Mutating a minibinder against the bacterial protein YaeQ

The target was the bacterial protein YaeQ: MAQKATIYKAHINVADMDRHVYLDVPHTVACHPSETHRRLMLRLLAWALNADENLTFTKGMSSTDEPDLWTKSLSDEIELWIDLGLPDEKRIRKASNRAKKVIIFAYGNNAATAWWQQNKSKITQSDNISVIYIDDETLSQLESILARTMQIQLTIESEQAWLTSGETSITITPEWWHR

The starting binder was: DEQRRRLEERIRAYYRERFEQAKEEVRERRRQNPGMSNAEYHRLLHEPLTALGREEQAALRAVQ

This is the structural model for those sequences.
Amino acid sequence: MAQKATIYKAHINVADMDRHVYLDVPHTVACHPSETHRRLMLRLLAWALNADENLTFTKGMSSTDEPDLWTKSLSDEIELWIDLGLPDEKRIRKASNRAKKVIIFAYGNNAATAWWQQNKSKITQSDNISVIYIDDETLSQLESILARTMQIQLTIESEQAWLTSGETSITITPEWWHR
Amino acid sequence: DEQRRRLEERIRAYYRERFEQAKEEVRERRRQNPGMSNAEYHRLLHEPLTALGREEQAALRAVQ
Repeated sequence: MAQKATIYKAHINVADMDRHVYLDVPHTVACHPSETHRRLMLRLLAWALNADENLTFTKGMSSTDEPDLWTKSLSDEIELWIDLGLPDEKRIRKASNRAKKVIIFAYGNNAATAWWQQNKSKITQSDNISVIYIDDETLSQLESILARTMQIQLTIESEQAWLTSGETSITITPEWWHR
Repeated sequence: DEQRRRLEERIRAYYRERFEQAKEEVRERRRQNPGMSNAEYHRLLHEPLTALGREEQAALRAVQ
């Protein structure tokens, strides 16, 4: 029996002064019952931090052949592969081989630290993998703004991001474990 | 061609100046209202920068 996804709408308005990207994009995203709200909000943050007209959400967690987000060229080559969480060695290798650039958004506190220690030598040997860690406090603040319809503004300057939604303001300083 | 490249460079330089001016205007408003919340400050900052960025993108497309 197929499980029903919950549909969320997020209007994300980005002023990224580090990349000179200025986008205002409505999103409709499905949150499958097996996906936590925390992961959903991280998907939205990952999009906003890497905002691009061609950046799209995929099927996410249920696909072994797709990232959580990607950009593709006109010739269907994967330019950017974004994974959320703690992918195993097989998935890291697949991503690195299939995409020009890979970004992993790691989270999960002690589990993320253990994962990093286990995988960092392989990851740092690759020329095309970057790893960002997002801490639990940031994710909890993001969860607090989750609603069926969201209005999100993100300003990025000097590698720091300010996310606002209504009266809530969240300061996000991405922690690069590897660039 | 080289002329298009020079025009793009001038457009980017013009908008860099505009971005700095817009940021300074918002900083001045915060100085005049020191009780302004971080949420309000970043909202005030984000709006003009987004408008300028869209304007810059349109200008760059026009010279292609």

All structures were computer models, and the effects on binding were predicted from them rather than measured.

1. Phe19Tyr/Arg43Glu added a hydroxyl group in the binder's first helix and reversed a charge in its second. Neither original residue had assignable contacts, because the starting design, the initial baseline, could not be placed reliably on the target. The variant's affinity was estimated to be close to that of the baseline. Its placement was also uncertain, and the mutations were dropped.

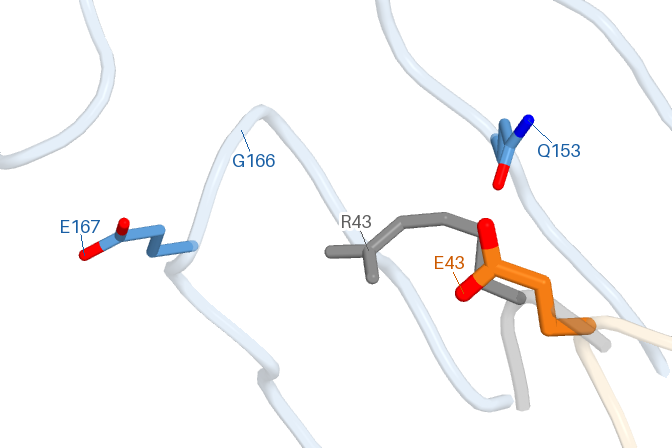
Arg43Glu is shown with the old side chain in gray, the new one in orange, and target residues Gln153, Gly166 and Glu167 in blue. The close-ups each come from a single predicted structure, whose polar contacts are dashed; a bond that most other predictions lack is treated as absent in the text.

2. Glu17Thr replaced an acidic residue in the first helix, whose partners were unknown, with a smaller, neutral one. Predicted binding was on par with that of the baseline. Thr17 made no consistent contact with the target, which may be why the change mattered little. It was not kept.

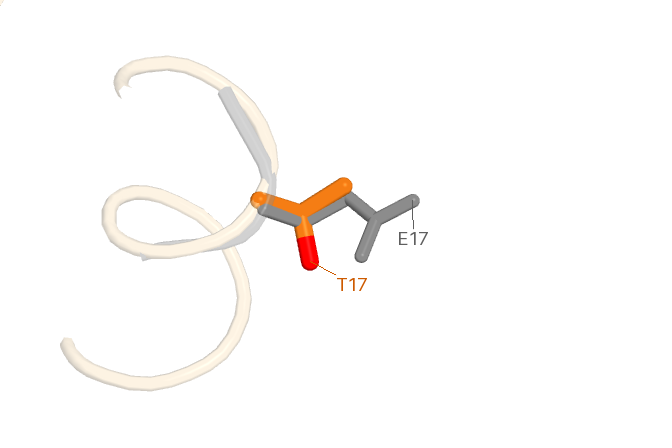
Glu17Thr is shown with the old binder superimposed on the new pose and no target residue near enough to draw.

3. Lys23Ala/Leu49Met/Arg54Leu removed a positive charge from each helix and made the hydrophobic side chain at position 49 more flexible. The old residues had no defined contacts. These mutations left modelled binding essentially unaltered. The binder still lacked a dependable position, and the baseline stood.

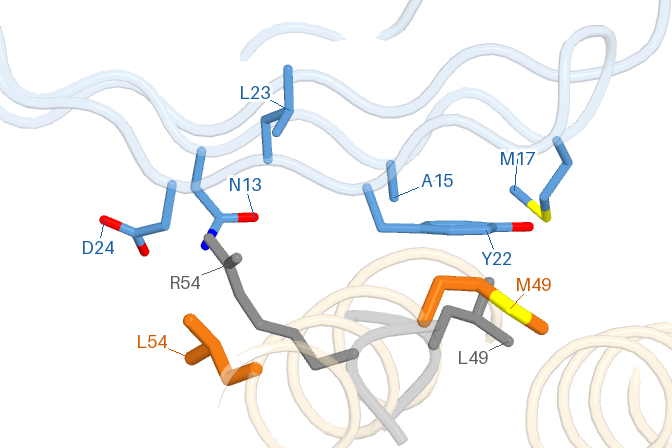
Leu49Met and Arg54Leu are shown with target residues Asn13, Ala15, Met17, Tyr22, Leu23 and Asp24.

4. Leu49Gln/Gly53Lys put an amide and a long, charged side chain into the second helix, at sites with no established partners. The pair was predicted to weaken affinity and was discarded. Without a reliable model of the complex, the loss could not be traced to any contact.

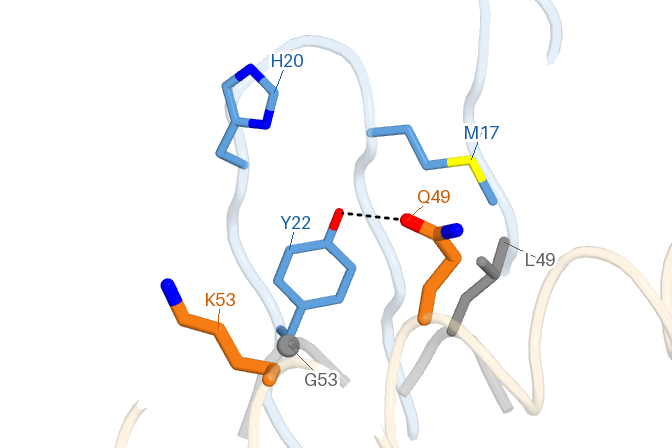
Leu49Gln/Gly53Lys is shown with target residues Met17, His20 and Tyr22.

5. Phe19Tyr/Arg54Tyr/Gln57Ile placed a tyrosine in each helix and exchanged an amide for a branched hydrocarbon. The original contacts were again undefined. Affinity was estimated to be lower than that of the baseline, which was retained. The variant's placement was too uncertain to explain why.

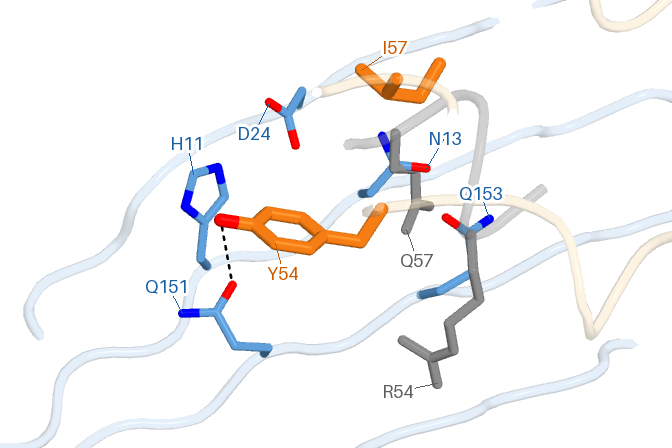
Arg54Tyr and Gln57Ile are shown with target residues His11, Asn13, Asp24, Gln151 and Gln153, the old binder overlaid on the new pose.

6. His46Ser/Leu49Val shortened two side chains about a turn apart on the second helix, neither with known partners. Computed binding was comparable to that of the baseline. No trustworthy arrangement on the target emerged, and the binder kept His46 and Leu49.

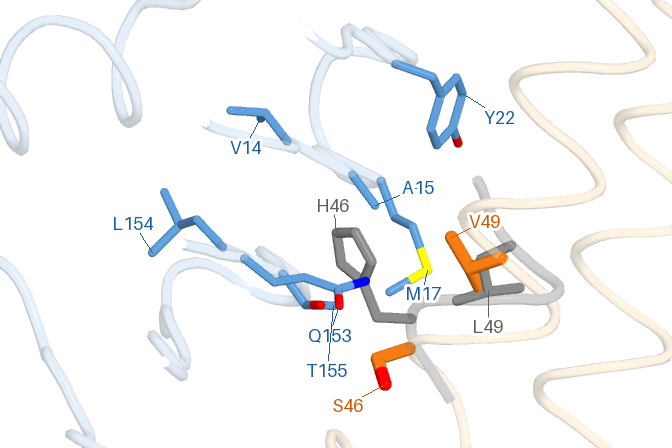
His46Ser/Leu49Val is shown with target residues including Ala15, Met17, Tyr22, Gln153 and Thr155.

7. Asn38Asp/Gln57Asn introduced a negative charge near the start of the second helix and shortened an amide side chain toward its other end. Neither old residue had a defined partner. The pair produced far tighter predicted binding. Asn57 formed a hydrogen bond to the backbone of target His20, in a strand, while Asp38 only grazed target Ser169. The shorter amide may have suited the distance to that backbone, and aspartate can stabilize the amino end of a helix, but neither mutation was tested alone. This variant became the baseline.

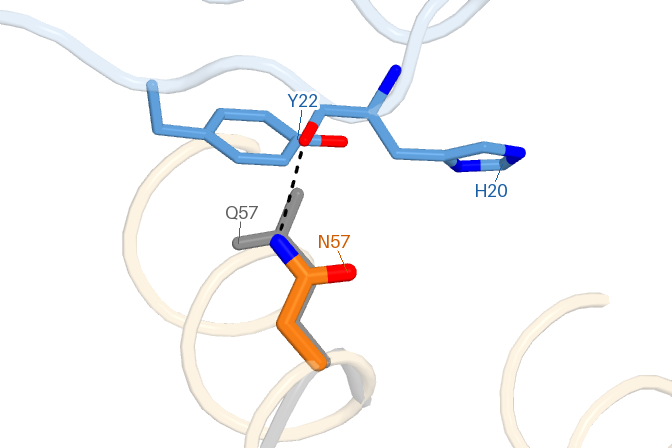
Gln57Asn is shown with target residues His20 and Tyr22, the old binder superimposed on the new pose.

8. Asp38Pro/Leu49Ile/Gly53Ala altered the second helix, where Asp38 had grazed target Ser169, Leu49 had rested against target Met17, and Gly53 had lightly contacted target Tyr22. The combination was predicted to weaken affinity greatly. Pro38 brushed target Trp162, Ile49 met target Met17 and Tyr22, and Ala53 also lay against Tyr22. The binder shifted, its Phe19 moving from target Met17 to Tyr22. Binder Lys23 turned to Met17, ceding its salt bridge with target Glu157 to binder Arg27. The new packing apparently did not compensate for the displacement, and the mutations were rejected.

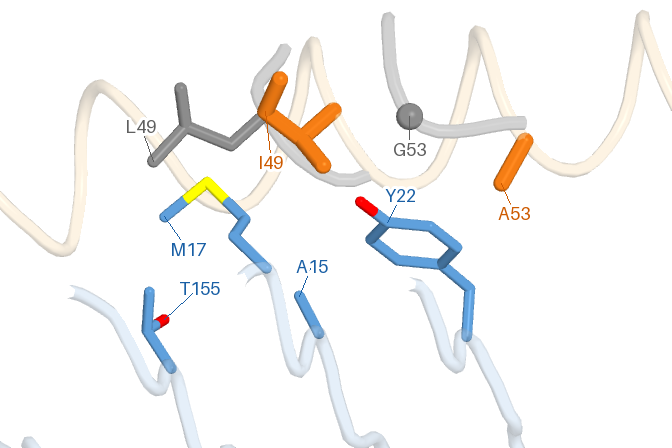
Leu49Ile and Gly53Ala are shown with target residues Ala15, Met17, Tyr22 and Thr155.

9. Arg12Lys/Lys23Glu/Asp38Thr reversed the charge of Lys23, the first-helix partner of target Glu157. Binder Arg12 and Asp38 had made only marginal contact, with target His20 and Ser169 respectively. Affinity was estimated to be far lower than that of the baseline. Lys12 and Thr38 had no lasting contacts, and Glu23 lay against target Met17 in a shifted complex, with binder Phe19 displaced toward target His20 and Tyr22. Turning an attraction to Glu157 into a repulsion was a plausible cause, though not an isolated one. The baseline was unchanged.

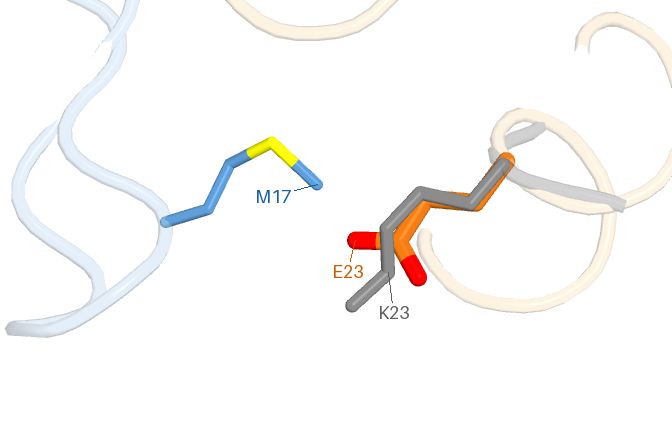
Lys23Glu is shown with target Met17, the old binder overlaid on the new pose.

10. Glu56Arg reversed the charge of a second-helix residue that had skimmed target His20. Modelled binding was far weaker than that of the baseline. Arg56 settled against target Tyr22 and the binder moved. Its Phe19 again left target Met17 for Tyr22, and its Ala39 lost target Glu167, although its Arg27 gained a salt bridge to target Glu157. In this background, the long arginine may have drawn the binder into a poorer position. The variant was set aside.

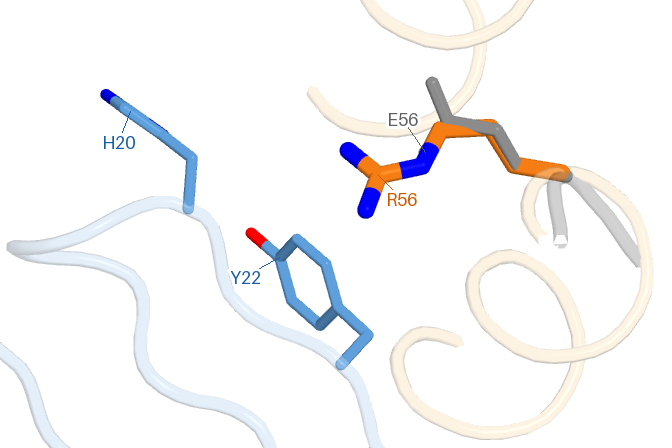
Glu56Arg is shown with target residues His20 and Tyr22, the old binder superimposed on the new pose.

11. Thr50Tyr placed a large aromatic ring midway along the second helix, where threonine had lain against target Tyr22. The mutation produced much tighter predicted binding. Tyr50 spread across the target's strand residues Asn13, Ala15, Tyr22 and Leu23, and binder Arg54 gained a hydrogen bond to the backbone of Tyr22. The ring probably covered strand surface that threonine was too short to reach. Here the gain belonged to a single mutation, which joined the baseline.

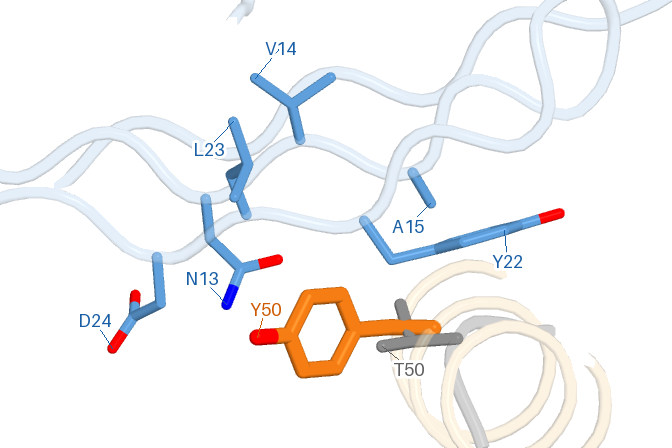
Thr50Tyr is shown with target residues Asn13, Val14, Ala15, Tyr22, Leu23 and Asp24.

12. Leu49Trp/Gly53Trp added bulky rings on successive turns of the second helix. Leu49 had contacted target Met17, and Gly53 had just reached target Tyr22. The pair was predicted to reduce affinity sharply. Trp49 contacted target Ala15, Met17, His20, Val21 and Tyr22, while Trp53 lay against His20 and Tyr22 and hydrogen-bonded to the His20 backbone. These contacts, however, belonged to a different binding arrangement, suggesting that the original one could not accommodate so much bulk. Neither tryptophan was kept.

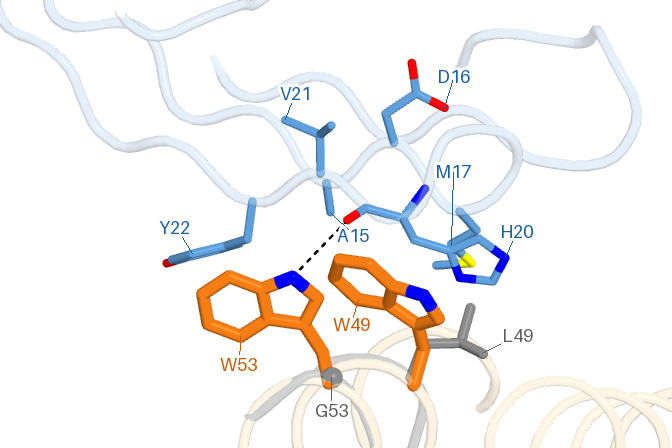
Leu49Trp/Gly53Trp is shown with target residues Ala15, Asp16, Met17, His20, Val21 and Tyr22, the old binder overlaid on the new pose.

13. Pro34Gly/Leu45Arg/Glu56Arg changed the connecting loop and two second-helix sites, none of which engaged the target consistently in the baseline. Affinity was estimated to be higher, and all three mutations were carried forward. Arg45 formed a salt bridge with target Glu157, Arg56 lay against target His20, and binder Asn57 gained packing with target Tyr22. Gly34 made no persistent contact. The salt bridge was a plausible contributor, although its effect was not isolated. Glu56Arg, unfavorable in variant 10, may have been tolerated now because binder Tyr50 helped hold the helix in place.

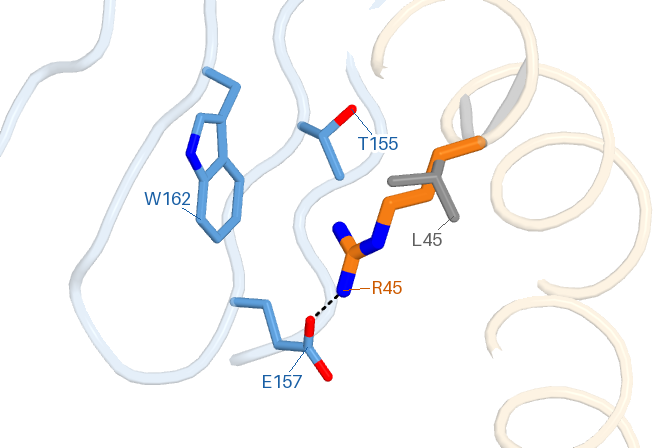
Leu45Arg is shown with target residues Thr155, Glu157 and Trp162.

14. Arg45Ile/Tyr50Lys/Arg56Glu replaced the arginine paired with target Glu157, the ring covering target Asn13, Tyr22 and Leu23, and the arginine beside target His20. Computed binding was far weaker than that of the baseline. Ile45 lost steady contact and Glu56 only brushed His20. Lys50 hydrogen-bonded to target Asn13, lay against Ala15 and Tyr22, and formed a salt bridge with Asp24. Binder Glu47 also bonded to Asn13, but binder His46 and Asn57 lost their packing with target Leu154 and Tyr22, respectively. The new polar contacts seemed a poor exchange for the ring and the arginines together, and the variant was discarded.

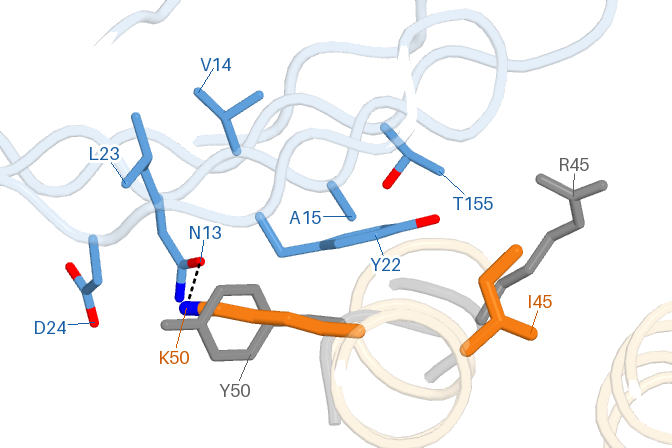
Tyr50Lys and Arg45Ile are shown with target residues including Asn13, Ala15, Tyr22, Asp24 and Thr155.

15. Arg56Met substituted a long, neutral side chain for the arginine resting against target His20. Predicted binding was essentially unaltered. Met56 preserved the contact, suggesting that it depended more on packing than on positive charge. The baseline kept Arg56.

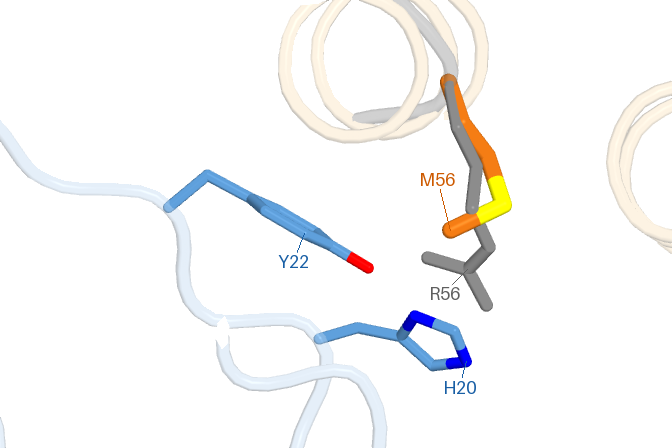
Arg56Met is shown with target residues His20 and Tyr22.

16. Glu25Ala/Arg56Met repeated that substitution beside target His20 and trimmed a first-helix glutamate that had no regular partner on the target. The pair was predicted to leave affinity about as it was. Met56 again met His20, Ala25 remained disengaged, and binder Asn57 lost its packing with target Tyr22 at no evident net cost. Position 25 probably contributed little, and neither mutation was adopted.

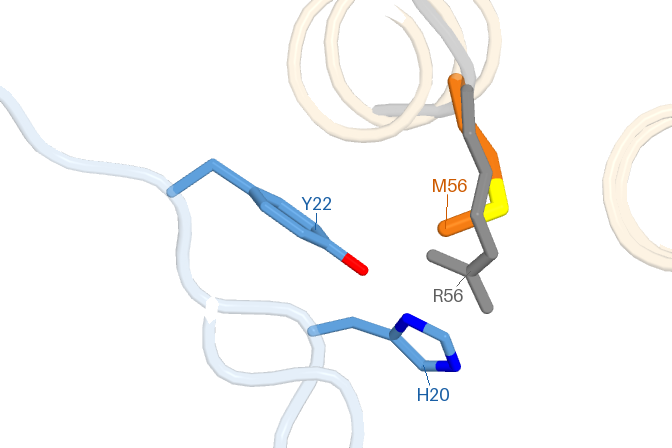
Arg56Met, from Glu25Ala/Arg56Met, is shown with target residues His20 and Tyr22.

The best design overall was variant 13, which differed from the start by Pro34Gly/Asn38Asp/Leu45Arg/Thr50Tyr/Glu56Arg/Gln57Asn. It was predicted to bind far better than the starting design, through a confidently modelled interface. Its sequence was: DEQRRRLEERIRAYYRERFEQAKEEVRERRRQNGGMSDAEYHRLRHEPLYALGRERNAALRAVQ

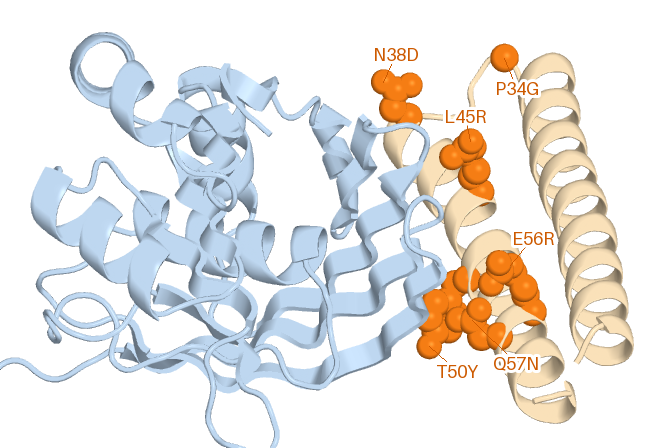
The final complex is shown with the target in pale blue, the binder in pale orange, and side chains that differ from the start as orange spheres.

The predictions favored a binder whose second helix lay across the target's strands. The clearest preference was for an aromatic ring at binder position 50, where tyrosine covered target Asn13, Tyr22 and Leu23. Nearby, the polar side chains of binder Arg54 and Asn57 hydrogen-bonded to the backbones of target Tyr22 and His20, respectively, and either arginine or methionine served at position 56. Binder His46 hydrogen-bonded to target Asn13 and Thr155 and nestled among the neighboring strand residues, while binder His42 met target Trp162 and the small Ala39 fitted against target Glu167 and Thr168. The roles of His46, His42 and Ala39 rested on the model alone, as none was mutated once the binder had a defined position.

Around target Met17, the favored design had the hydrophobic Phe19 and Leu49. Around target Glu157 it had the positive Lys23 and Arg45, although binder Glu20 remained close enough to be a possible source of repulsion. The predictions disfavored combinations that changed Leu49 while enlarging Gly53, made position 23 acidic, or removed Tyr50 together with Arg45 and Arg56. Every variant that displaced the binder from its established position had much weaker predicted binding, whatever new contacts it gained.